User: What chemical problem does a binder face on the organic solvent tolerance-like N-terminal domain-containing protein from Sulfurimonas sp.? I have a 94-residue minibinder to start from.

Target: MLGSAATRYSNRYTVQNIDYTDNEKEEYIANMKAQHGIYKDNIVTLSGNVAYVRDDGLTFKTQKAVYKKKTSSVVSDVGYVAYLNDSIIKGSYIRYNNKKNRIFSKNVRAKIELQER

Starting binder: EKKLIVEINIDGDTLIDRSTLLSIARSIYNAFKGGEETVKFTVSPPSSDKNGSSFSSSYLLYFLIYLPSNGNLEALEELLKELEEEEEEEEEEQ

Reply: The site is mostly beta strands, mixing backbone groups that need hydrogen-bond partners with greasy and charged side chains. The binder's first strand pairs with target residues 108 to 114, while its second helix rests against nonpolar side chains. All structures and outcomes here are computed, and none is confirmed by experiment.

User: Is asparagine in place of the binder's Thr14 tolerated?

Reply: Yes, predicted affinity is about unchanged. Threonine only grazes target Ser105, whereas asparagine hydrogen-bonds to its backbone, without evident benefit. The starting design remains the incumbent, the best so far.

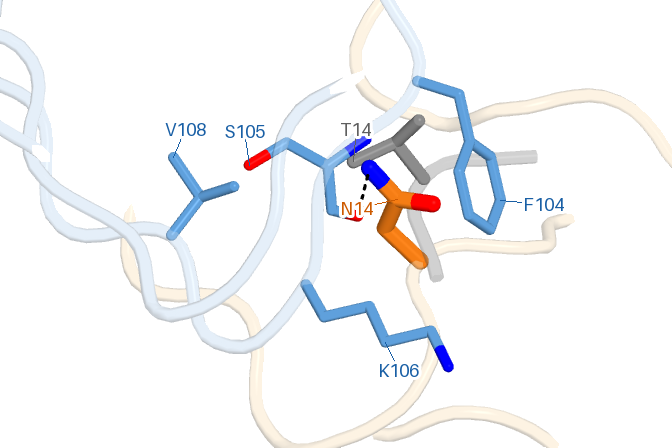
Asparagine in place of Thr14 near target Ser105, with the old side chain gray, the new orange and target residues blue. Each close-up shows one of several predicted models, with close polar atoms joined by dashes; the description keeps to bonds found in a majority of the models.

User: How do asparagine in place of Asp11 and arginine in place of Leu64 alter recognition?

Reply: Predicted recognition worsens greatly, leaving no reliable binding mode. Asp11 forms a salt bridge with target Arg109, and Leu64 packs against target Ile112 and Leu114. Losing the ion pair or putting charge among greasy residues could each be responsible.

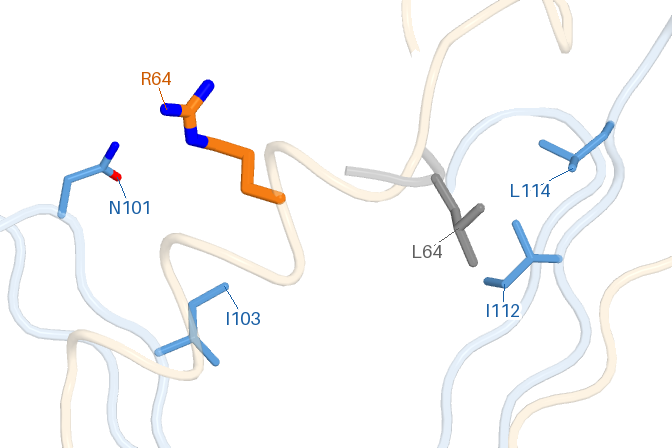
Arginine in place of Leu64, overlaid on the earlier pose, near target Ile112 and Leu114.

User: Do arginine in place of Lys2, tyrosine in place of Leu4 and aspartate in place of Glu7 make a better or worse binder?

Reply: A far worse one, predicted without a dependable pose. The original residues meet target Glu116, Leu114 and Lys111, respectively. Tyrosine may crowd Leu114, and aspartate suits strands poorly, but neither is tested alone.

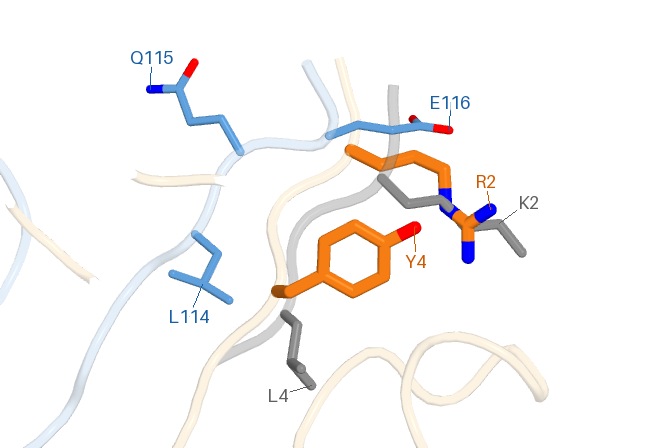
Tyrosine in place of Leu4 and arginine in place of Lys2, near target Leu114 and Glu116.

User: Are arginine in place of Lys3 and histidine in place of Asn70 neutral?

Reply: Yes, predicted binding is comparable. Arginine preserves the salt bridge to target Glu113, while histidine gives up only a glancing contact with target Gln115.

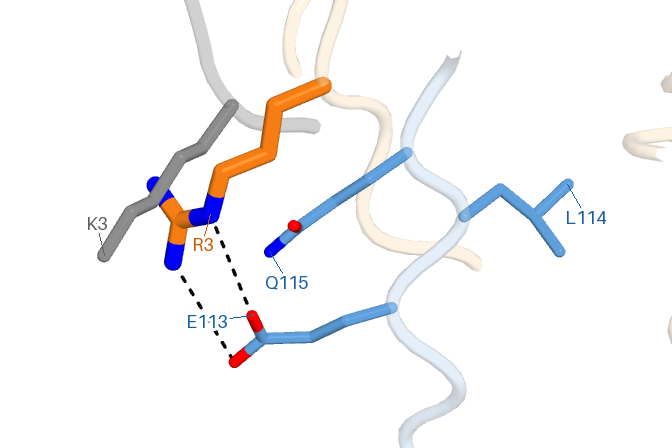
Arginine in place of Lys3, near target Glu113 and Gln115.

User: What is the consequence of valine in place of Ile10?

Reply: None is predicted. Both beta-branched residues pack against target Val108 and keep the same backbone hydrogen bonds, so isoleucine's extra carbon seems dispensable.

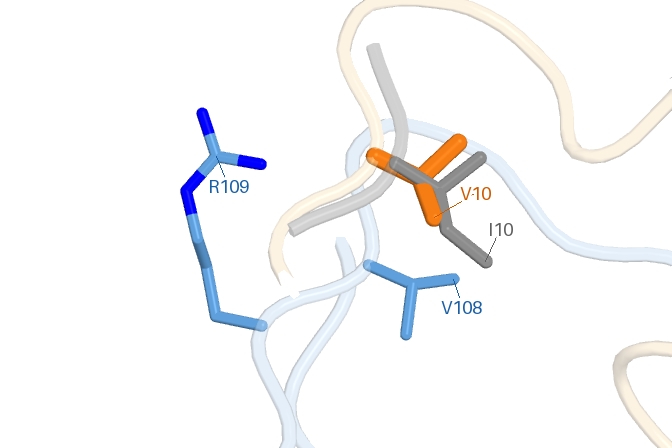
Valine in place of Ile10, near target Val108 and Arg109.

User: Which way do tyrosine in place of Lys2 and glutamate in place of Lys3 push binding?

Reply: Sharply downward in the prediction, with no trustworthy pose. Two positive charges disappear near target Glu113 and Glu116, and an acid replaces Glu113's salt-bridge partner. Repulsion is a plausible cause.

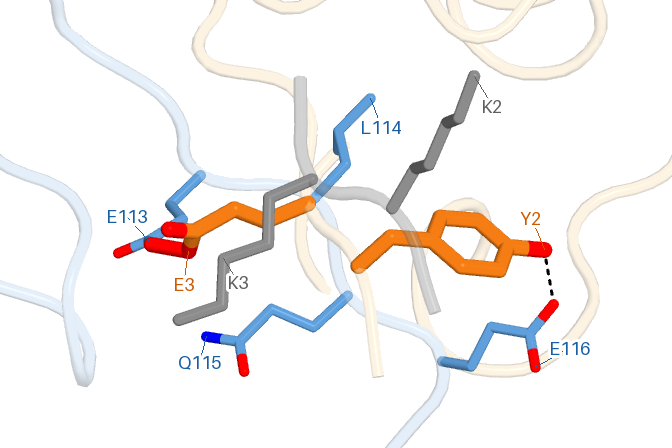
Tyrosine in place of Lys2 and glutamate in place of Lys3, near target Glu113 and Glu116.

User: Are glycine in place of Ile5 and tyrosine in place of Asp13 tolerated?

Reply: Yes, expected affinity holds. Ile5 only brushes the target. Tyrosine keeps the loop's contact with target Phe104 and adds Lys106, while the binder's Lys3 loses its salt bridge. The incumbent is still the starting design.

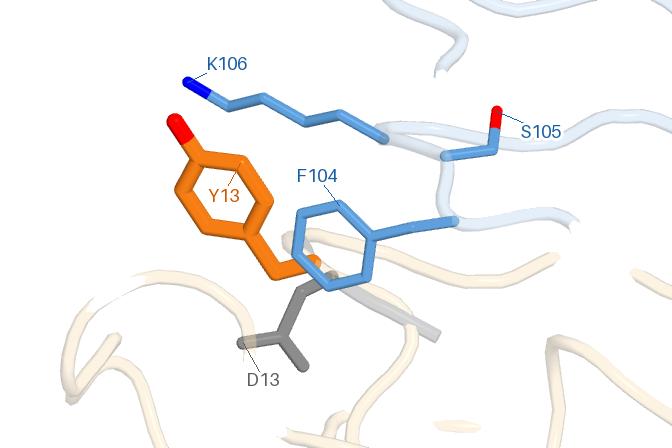
Tyrosine in place of Asp13, near target Phe104 and Lys106.

User: How do methionine in place of Pro68 and threonine in place of Asn72 alter recognition?

Reply: Predicted recognition improves, making this the incumbent. Neither original residue holds a steady contact. From the second helix, methionine reaches target Tyr83, Leu84, Ser87, Ile89 and Ile112, while threonine merely skims target Glu116. Filling that largely nonpolar patch, and removing a helix-disrupting proline, could explain the gain, though the mutations arrive together.

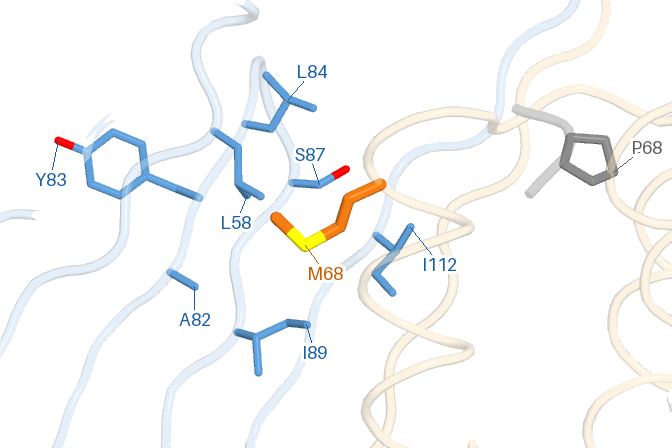
Methionine in place of Pro68, with the old binder overlaid on the new pose, near target Tyr83, Leu84 and Ile89.

User: Is the binder better or worse with arginine in place of Lys2 and phenylalanine in place of Tyr62?

Reply: Neither; predicted binding stays comparable. Arginine adds a salt bridge to target Glu116, and phenylalanine touches target Arg102 as well as Asn101 and Ile103. The extra contacts bring no clear gain, and neither mutation is kept.

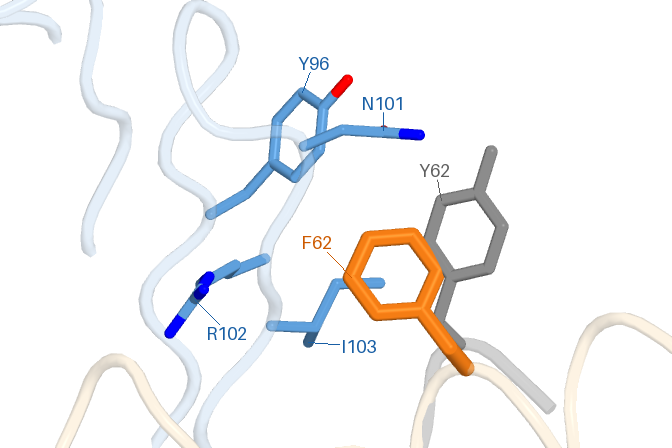
Phenylalanine in place of Tyr62, near target Asn101, Arg102 and Ile103.

User: Are leucine in place of Lys3, lysine in place of Glu7 and leucine in place of Ile8 neutral?

Reply: No, they are predicted to be detrimental. Leu3 touches target Glu113 but cannot form the salt bridge. Lys7 loses a faint contact with target Lys111, perhaps through repulsion, while Leu8 retains backbone pairing with target Ala110. The individual costs are unresolved.

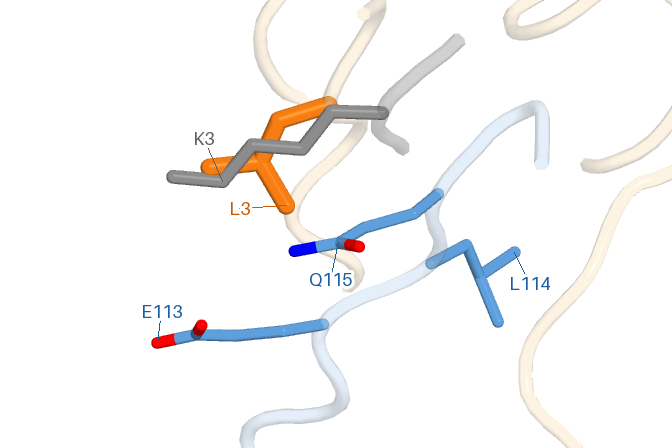
Leucine in place of Lys3, near target Glu113 and Gln115.

User: What follows from isoleucine in place of Ser69?

Reply: Improvement, as modelled. Serine barely reaches target Arg54 and Leu84, whereas isoleucine packs against target Leu58, and the binder's Met68 gains target Ala82. This lone mutation probably works by extending the helix's hydrophobic face. The variant becomes the incumbent.

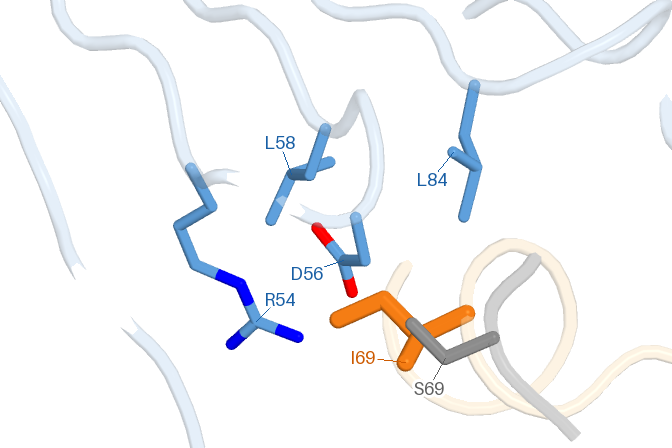
Isoleucine in place of Ser69, near target Leu58 and Leu84.

User: Which way do valine in place of Ile10, phenylalanine in place of Leu61 and asparagine in place of Gly71 push binding?

Reply: Nowhere much, by prediction. Val10 preserves its contacts, Phe61 trades target Val108 for Tyr80, and Asn71 adds a hydrogen bond to target Glu113's backbone. The incumbent stands.

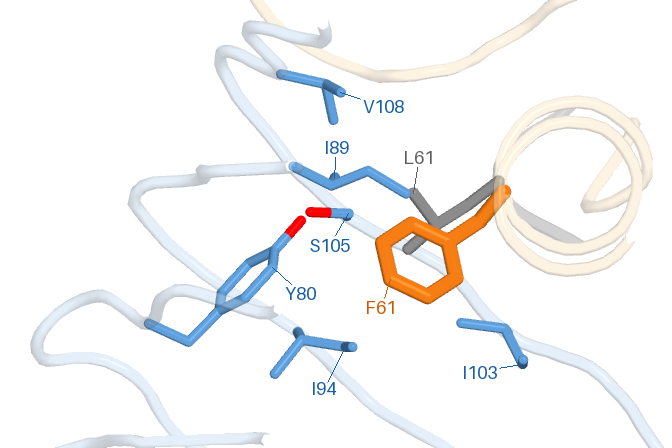
Phenylalanine in place of Leu61, near target Tyr80, Ile94 and Val108.

User: Is asparagine in place of Gly71 tolerated alone?

Reply: No, predicted affinity falls. The loop keeps its backbone bond to target Gln115 and gains contacts with target Glu113 and Leu114, so the contacts do not explain the loss. Glycine's flexibility may matter, with the previous variant's other mutations offsetting the cost.

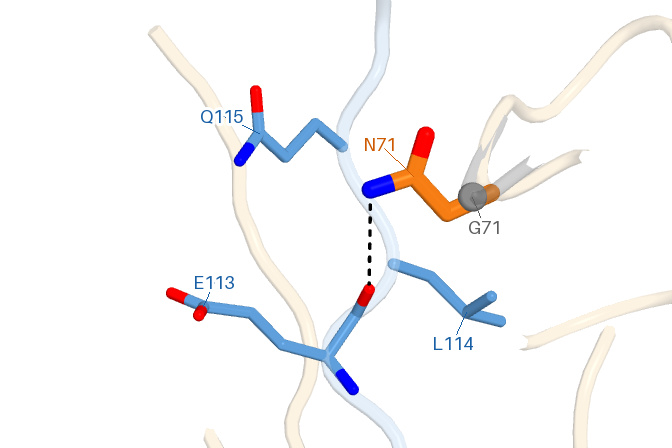
Asparagine in place of Gly71, near target Glu113, Leu114 and Gln115.

User: How do arginine in place of Lys2, isoleucine in place of Val6 and valine in place of Ile10 alter recognition?

Reply: Recognition is predicted to improve, and all three enter the incumbent. Arg2 turns a fleeting contact with target Glu116 into a salt bridge. Ile6 keeps its backbone pairing with target Ile112 and adds packing against Leu114, while Val10 preserves its contacts. Arg2 and Val10 appear in earlier neutral variants, which hints at Ile6 without isolating it.

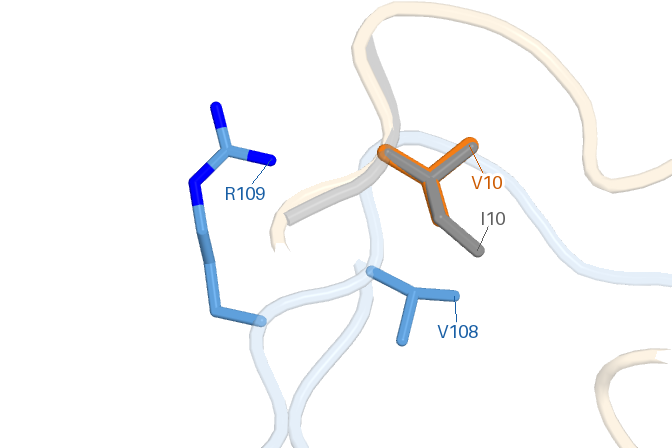
Valine in place of Ile10, beside target Val108 and Arg109.

User: Do aspartate in place of Arg2, phenylalanine in place of Met68 and tyrosine in place of Ile69 make a better or worse binder?

Reply: A worse one, in the prediction. Aspartate forfeits the salt bridge to target Glu116. Phe68 touches more of the target than methionine does, and Tyr69 shifts from target Leu58 to Leu84. Either charge reversal or awkwardly fitting rings might outweigh the added contact.

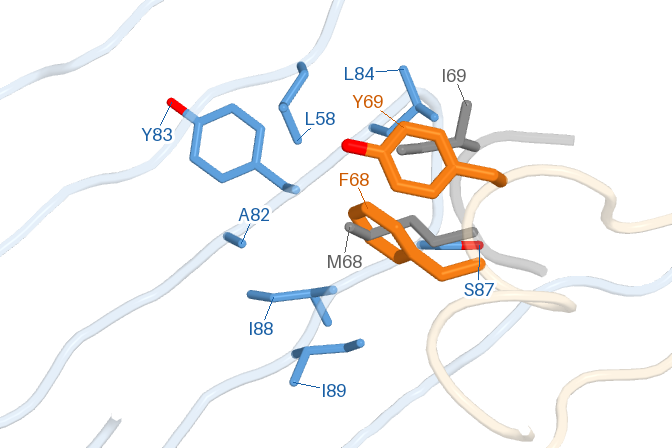
Phenylalanine in place of Met68 and tyrosine in place of Ile69, near target Leu58 and Leu84.

User: Are alanine in place of Ser58 and asparagine in place of Tyr62 neutral?

Reply: No, they are predicted to be beneficial, and this becomes the incumbent. Both original residues scarcely touch the target, and alanine makes no lasting contact. Asn62 hydrogen-bonds to the backbone of target Asn101 and Ile103, while the binder's Ile65 gains packing against target Ile89 and Ile103. A small amide plausibly suits that backbone better than a ring, though alanine may contribute.

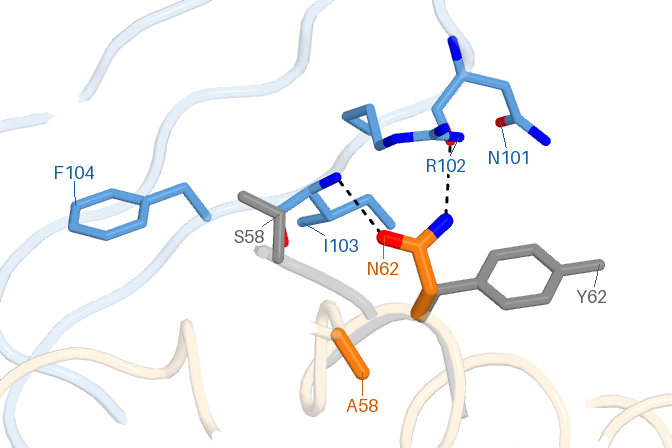
Asparagine in place of Tyr62 and alanine in place of Ser58, near target Asn101 and Ile103.

User: What follows from glutamate in place of Leu15 and valine in place of Ile65?

Reply: Nothing, as predicted binding is similar. Glutamate still lies against target Phe104, and the shorter valine keeps target Ile103 but loses Ile89. Neither is carried forward.

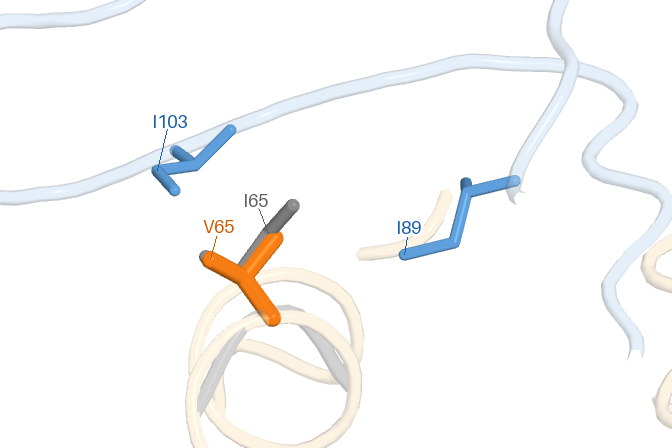
Valine in place of Ile65, near target Ile89 and Ile103.

User: Which design is best overall?

Reply: The incumbent, carrying Arg2, Ile6, Val10, Ala58, Asn62, Met68, Ile69 and Thr72. It is predicted to bind far better than the start, with a confidently modelled interface.

Final binder: ERKLIIEINVDGDTLIDRSTLLSIARSIYNAFKGGEETVKFTVSPPSSDKNGSSFSSAYLLNFLIYLMINGTLEALEELLKELEEEEEEEEEEQ

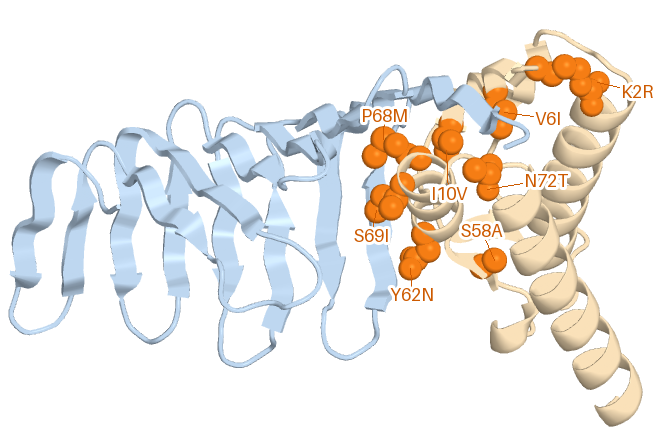
The final complex, with the target pale blue, the binder pale orange and mutated side chains as orange spheres.

User: What does this target want from a binder?

Reply: The predictions favor a strand whose positions 4, 6, 8 and 10 pair with the backbone of target Leu114, Ile112, Ala110 and Val108, with branched aliphatic side chains at 6 and 10. On the binder's helix, they favor nonpolar residues at 61, 64 and 65, methionine at 68 against the patch around target Leu84 and Ile89, and isoleucine at 69 against target Leu58. Asparagine at 62 suits the target's available backbone, and glycine is the safer choice at 71.

They disfavor acids at binder positions 2 and 3, charge at 64, and aromatic rings at 4, 68 and 69, although each warning rests on combined mutations. Extra contacts alone do not guarantee better predicted binding.